The surface this binder covers on its target, a DUF4259 domain-containing protein from Actinomycetes, is made of two helical stretches and an adjoining proline-rich loop. It mixes small hydrophobic side chains with charged ones, and the 90-residue minibinder lays its first two helices against it.

Target sequence: MGTWGPGPFDSDTAEDYLDELEEKSASGRLVAVTTTFRATTEDGTSSEILPEEVIAAAAVVAANLPAGASLEWSEDYSDVTDWLPKPVDPILASSAMRALENVFSENESFWRSWVNAEEREEARAELDRVKALLRSAYGGGSR

Starting binder, the first baseline: SNKNAEELFKAVEEAVFKLVAQMYASEKAVDPKSKMGKELAKLGDKIYAKMIKIVGNTSLSDKEKLEKIKKASAEYKKEAEKIIEKYKNQ

Here is the predicted structure of the unmutated complex.
Amino acid sequence: MGTWGPGPFDSDTAEDYLDELEEKSASGRLVAVTTTFRATTEDGTSSEILPEEVIAAAAVVAANLPAGASLEWSEDYSDVTDWLPKPVDPILASSAMRALENVFSENESFWRSWVNAEEREEARAELDRVKALLRSAYGGGSR
Amino acid sequence: SNKNAEELFKAVEEAVFKLVAQMYASEKAVDPKSKMGKELAKLGDKIYAKMIKIVGNTSLSDKEKLEKIKKASAEYKKEAEKIIEKYKNQ
């Protein structure tokens, strides 16, 4: 069993974002993560969203999918697999994937800013696992 | 081009967001432990289940999904107003 490297919740920005979500109800969290994904669109009025927030929001969606609910995501947010209304809407999963694509299509500098190449590769691998979980929710229908 | 198909899918996403936001706004306005809050939560669960069935139905086009989600939103609004009115003069 490999060691997970820097996880989707392992930054100060991600932790601040999750702390705000934790105080909400499940429906409030659903609205909040959806709002995060919508902010990655080409509507410039909401362009304050950070890559780490999009990654954290996407991981929350993945953690609430059947395949993600059996995984350990964080000791600090040990109940994260119960944060969203169930079942998770496949449209929400596809929105998360599109938001990740949007935030990284212009942002190769995000990955280049990692000083430690091994930590960068671990972070990429963890993000790839989140993406795979998201695809399992909507890609099974060939969408 | 597939511009109309993209516009319909985005309309479905928007309709889903508006429905969920509407339910959240109602939840936020009431004490969840009150009789009114419990009835609104039960209504919300019913409507969320309908929305999930609509979105997940591979036999429906996006246009059909949009129409059905709009109906679910109208149903939520109408039933939520009845619940709120029921408790208005307590």

All structures and outcomes here are computed by a structural model, so they are plausible predictions that no measurement has confirmed.

## Positions 9 and 52

What does F9V/I52W do? Computed binding goes down sharply. In the baseline, the binder's Phe9 packs against the target's Ile91, and its Ile52 against the target's Pro87 and Asp89. The candidate cannot be placed reliably. Valine may fall short, or tryptophan may crowd the loop.

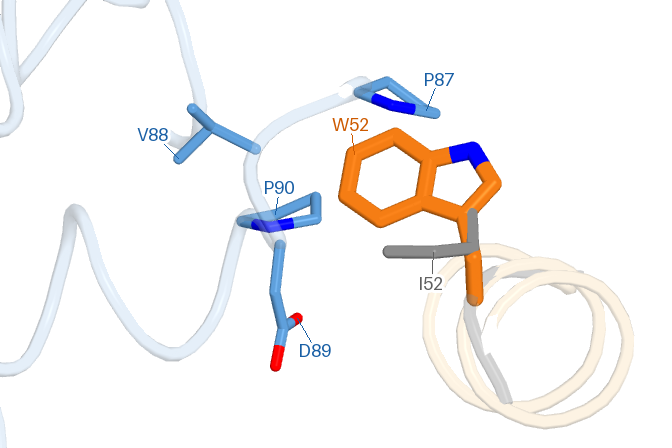
I52W on the earlier pose near target Pro87 and Asp89, with the old side chain gray, the new one orange and target residues blue. Each close-up shows one of several predicted models, with close polar atoms joined by dashes; the discussion ignores those that don't recur across predictions.

## Positions 21 and 48

How does A21L/Y48W fare? It is expected to hurt badly. The binder's Ala21 only grazes the target's Val31, while its Tyr48 rests on the target's Pro85 and hydrogen-bonds to the backbone of Pro87. No dependable pose emerges. Tryptophan lacks tyrosine's hydroxyl, a possible cause, though leucine may contribute.

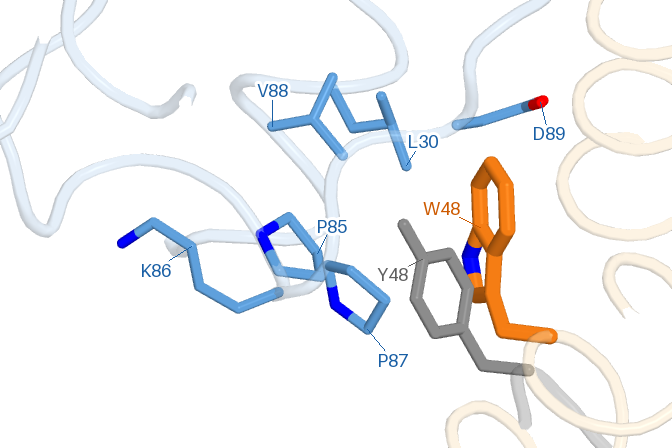
Y48W laid onto the earlier pose, beside target Pro85 and Pro87.

## Positions 9 and 48

What happens with F9Q/Y48K? The pair is computed to be strongly unfavorable, and its placement is uncertain. Flexible polar chains replace the binder's rings on target Ile91 and Pro85, and probably cover those nonpolar side chains less well.

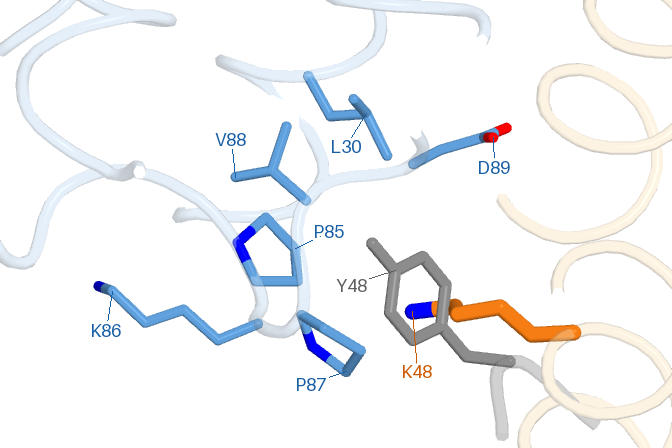
Y48K with target Pro85, Lys86 and Pro87.

## Positions 20 and 21

What follows from V20Q/A21K? Computed binding goes up greatly, and this candidate becomes the baseline. The binder's Gln20 keeps valine's contact with target Leu30, and its Lys21 packs against target Val31, which alanine hardly reached. Both may lay their carbon stems on the hydrophobic patch while their polar tips stay in water. Neither can be credited alone.

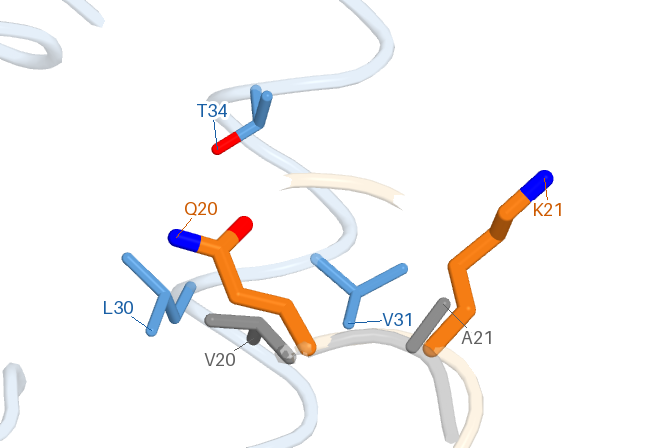
V20Q/A21K against target Leu30, Val31 and Thr34.

## Positions 9 and 13

What is the effect of F9M/E13Q? It is expected to hurt considerably. The binder's Met9 makes no lasting contact where phenylalanine met target Ile91. Its Gln13 still touches Ile91 but, being neutral, loses glutamate's salt bridge to target Arg98. Either loss could matter.

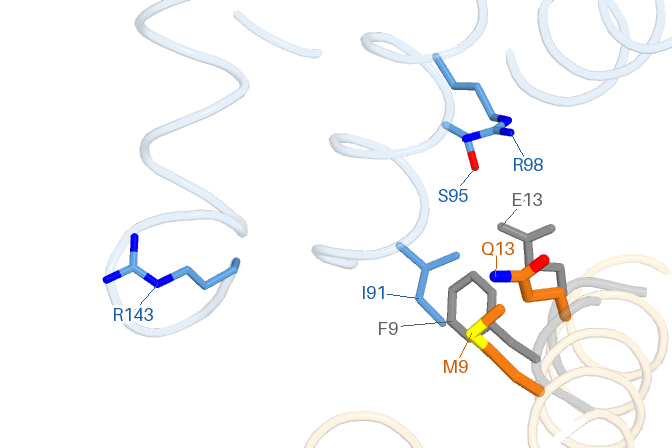
F9M/E13Q near target Ile91 and Arg98.

## Positions 17 and 24

Where does F17L/Y24M lead? Computed binding drops steeply, with no trustworthy pose. The binder's Phe17 lies against target Thr34 and Arg38, and its Tyr24 covers target Ser27, Gly28 and Val31. Both replacements are hydrophobic, which suggests that ring shape matters at one or both sites.

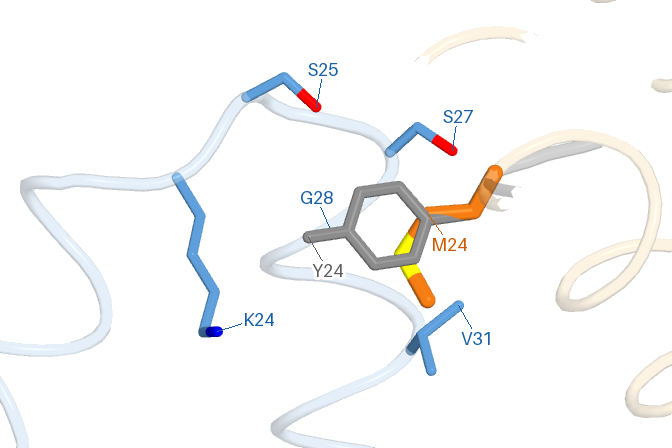
Y24M set on the earlier pose, by target Ser27, Gly28 and Val31.

## Positions 9 and 58

What comes of F9Y/T58N? Computed binding is essentially unchanged, and the baseline stays. The binder's Tyr9 trades packing on target Ile91 for a hydrogen bond to target Ser94, perhaps an even exchange. Position 58, in a binder loop, has no persistent target contact with either side chain.

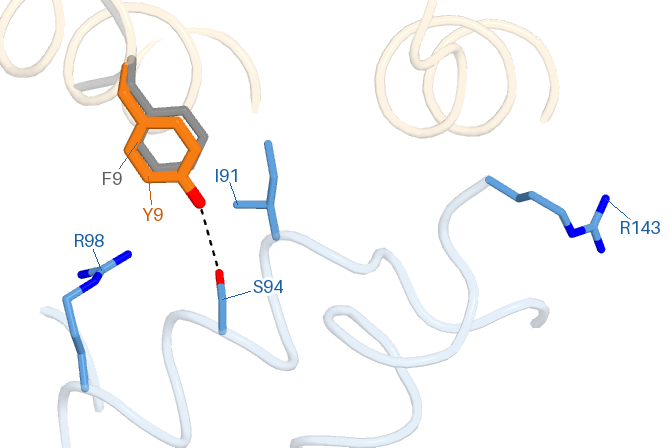
F9Y beside target Ile91 and Ser94.

## Positions 17 and 27

How does F17M/E27A compare? It is computed to be highly unfavorable, and the model finds no convincing placement. The binder's Glu27 only brushes target Ser27 in this baseline, so suspicion falls more on losing the Phe17 ring. Methionine offers no flat face to target Thr34 and Arg38.

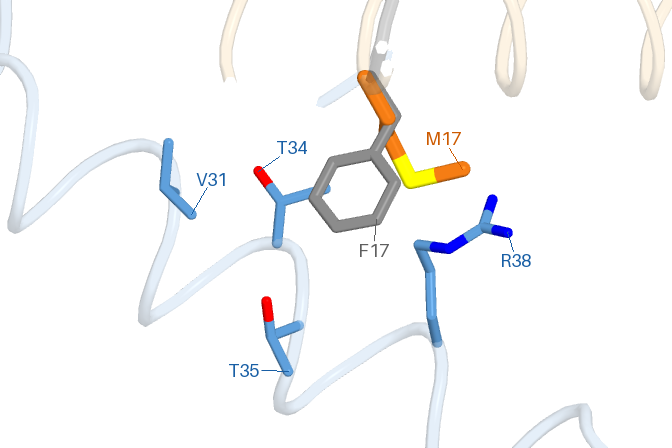
F17M overlaid on the earlier pose, near target Thr34 and Arg38.

## Positions 12 and 24

What does V12R/Y24R bring? Computed binding falls a long way, and the pose is unresolved. The binder's Val12 lightly touches target Ile91, and its Tyr24 lies over target Ser27, Gly28 and Val31. Long, charged arginines may suit these uncharged spots poorly.

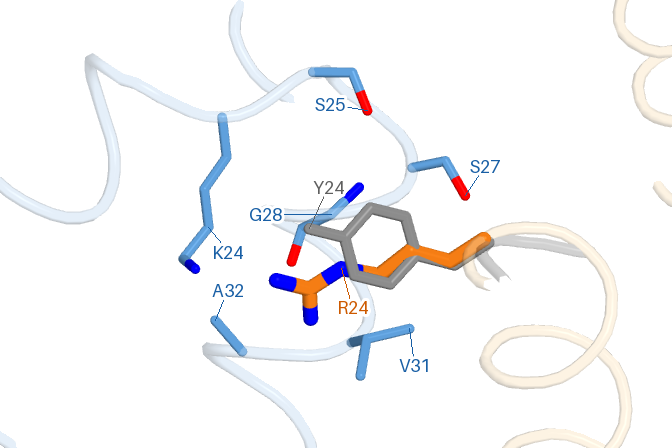
Y24R on the earlier pose, with target Ser27, Gly28 and Val31.

## Positions 17 and 48

What about F17P/Y48I? The substitutions are expected to hurt severely, and they leave no reliable pose. Proline removes the ring facing target Thr34 and Arg38 and may disrupt the binder's first helix. Isoleucine cannot make the hydrogen bonds that binder Tyr48 forms in this baseline with the backbone of target Pro85 and Pro87.

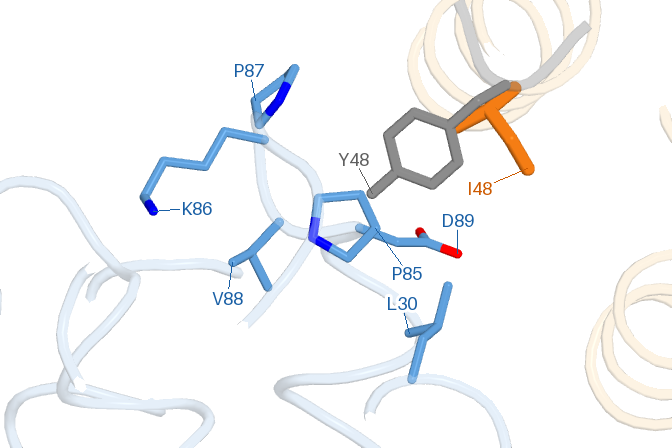
Y48I placed on the earlier pose, alongside target Pro85 through Pro87.

## Positions 51 and 56

How does M51Q/G56T turn out? It is computed to be favorable, and both substitutions enter the baseline. The binder's Gln51 hydrogen-bonds to target Asp89, where methionine only packed. Its Thr56 reaches target Pro90, whereas glycine had no steady contact. A polar partner for the carboxylate and extra packing plausibly outweigh a lost hydrogen bond from binder Tyr48 to the backbone of target Pro85.

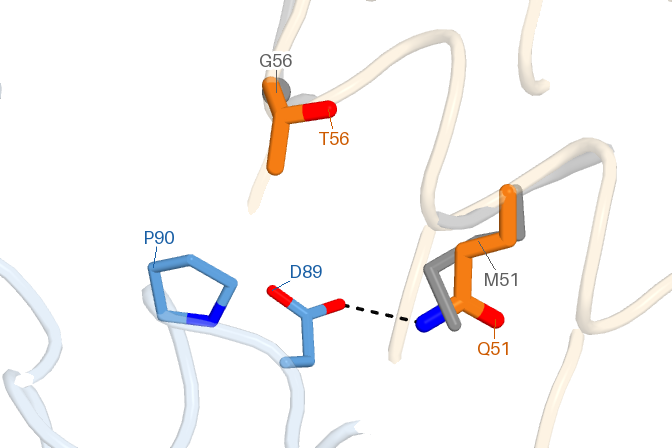
M51Q/G56T next to target Asp89 and Pro90.

## Positions 13 and 23

What results from E13Y/M23Q? Computed binding goes down markedly. The binder's Tyr13 packs against target Arg38, Ile91 and Ser95 but gives up the salt bridge to Arg98, and the added packing apparently cannot compensate. Binder position 23 skims target Ser27 before and after. Elsewhere, binder Gln20 gains a hydrogen bond to target Thr34, and binder Glu27 loses one to target Ser25.

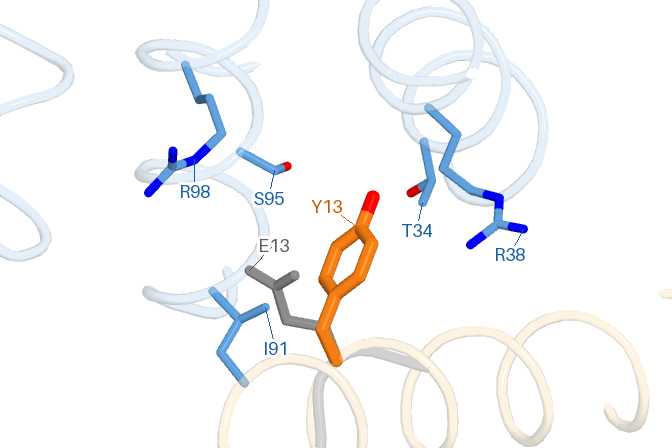
E13Y among target Arg38, Ile91, Ser95 and Arg98.

## Positions 13 and 21

What does E13V/K21I do to the complex? It is expected to hurt greatly. The pose shifts, and neither new side chain keeps a steady contact: the binder's former links to target Ile91, Arg98 and Val31 at these positions vanish. Binder Phe9 also leaves Ile91, and binder Glu27 loses its hydrogen bonds to target Ser25 and Ser27. These shorter, branched residues may lack the necessary reach or charge.

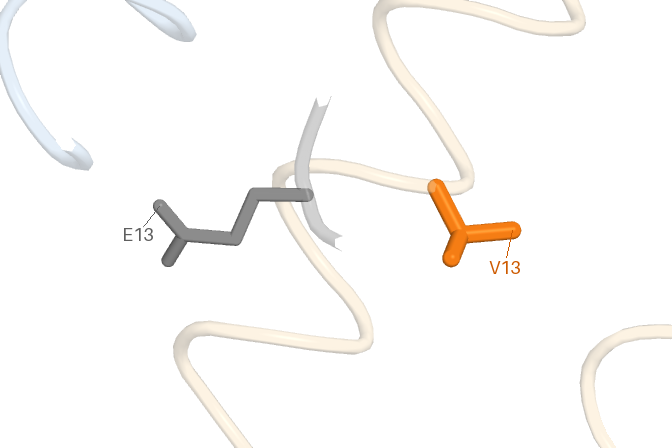
E13V with the old binder laid onto the new pose, and no target residue near enough to draw.

## Positions 20 and 52

How do things stand with Q20I/I52K? The candidate is computed to be very unfavorable and cannot be positioned with confidence. The binder's Gln20 packs on target Leu30, and its Ile52 on target Pro87 and Asp89. Lysine might seem a match for that aspartate, but may sacrifice snug packing on the proline. The substitution at position 20 could equally be responsible.

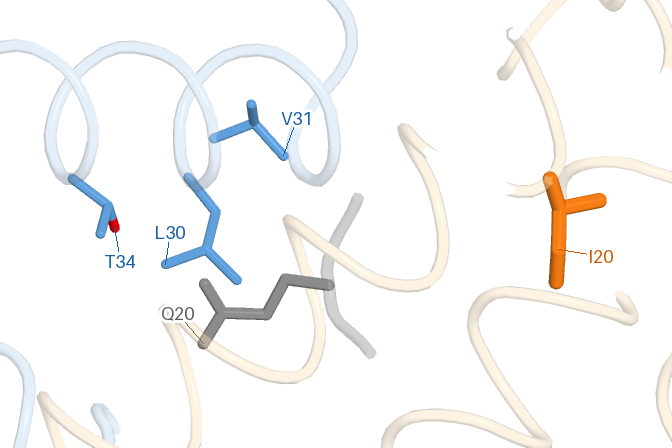
Q20I on the earlier pose, near target Leu30, Val31 and Thr34.

## Positions 13 and 14

What changes with E13R/E14Q? Computed binding goes down. The binder's Arg13 still packs on target Ile91 and finds a salt bridge to target Asp43, but puts a positive charge near target Arg98, glutamate's former partner. The binder's Gln14 only grazes target Arg38, losing another salt bridge. The new pairing seems insufficient to offset these costs.

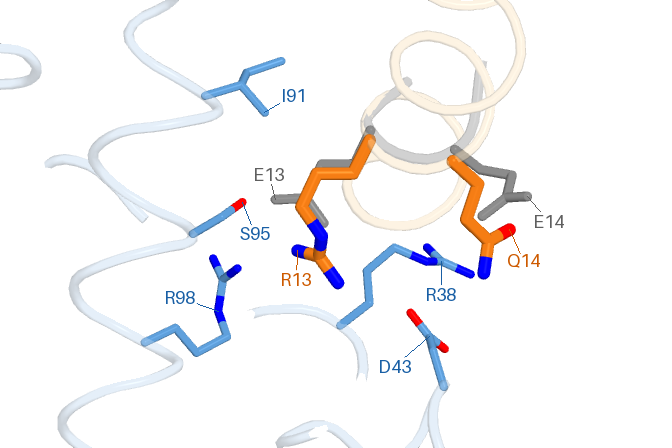
E13R/E14Q with target Arg38, Asp43 and Arg98.

## Positions 21 and 48 again

What is the outcome of K21M/Y48W? It is expected to hurt heavily, and no credible pose is found. The substitutions replace binder Lys21, on target Val31, and binder Tyr48, on the target's Pro85 and Pro87. Tryptophan may fit this loop poorly, although both of its appearances come with a change at position 21.

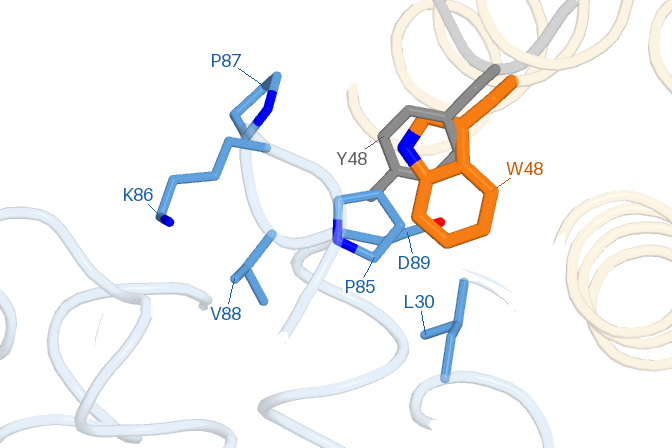
Y48W superimposed on the earlier pose, beside target Pro85 and Pro87.

## Positions 12 and 55

What does V12L/V55L yield? It is computed to be unfavorable. The binder's Leu12 packs on target Ile91, which valine scarcely touched, and its Leu55 adds target Asp89 to its Ile91 contact. Binder Tyr48 regains its hydrogen bond to the backbone of target Pro85, but binder Glu13 loses its packing on Ile91. Crowding is possible, though the contacts do not clearly explain the decline.

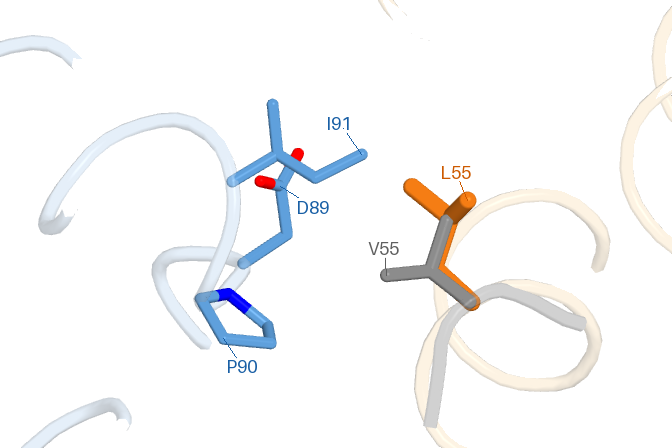
V55L against target Asp89, Pro90 and Ile91.

## What the target wants

The best design carries V20Q/A21K/M51Q/G56T. Its computed binding is far above the start's, and its interface is predicted with confidence.

Final sequence: SNKNAEELFKAVEEAVFKLQKQMYASEKAVDPKSKMGKELAKLGDKIYAKQIKIVTNTSLSDKEKLEKIKKASAEYKKEAEKIIEKYKNQ

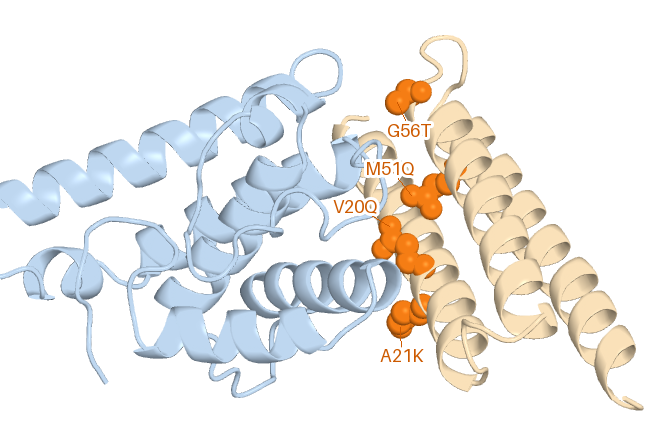
The whole final complex, target pale blue and binder pale orange, with side chains that differ from the start as orange spheres.

Substitutions always came in pairs, so preferences at single positions are inferences. The predictions favor aromatic rings at four binder positions: Phe17 on target Thr34 and Arg38, Tyr24 over target Gly28 and Val31, Tyr48 hydrogen-bonding to the target's proline-rich loop, and Phe9 on target Ile91, where tyrosine also seems tolerated. They favor acidic side chains at binder positions 13 and 14, opposite target Arg98 and Arg38.

Long side chains with polar tips suit binder positions 20 and 21, over target Leu30 and Val31. On the binder's second helix, the predictions favor a hydrogen-bond donor at 51 for target Asp89, and compact branched residues at 52, 55 and 56 along target Pro87 through Ile91.

They argue against removing the rings, putting tryptophan at binder position 48, neutralizing or reversing the charge at 13, and adding bulk around target Ile91 merely to gain contact.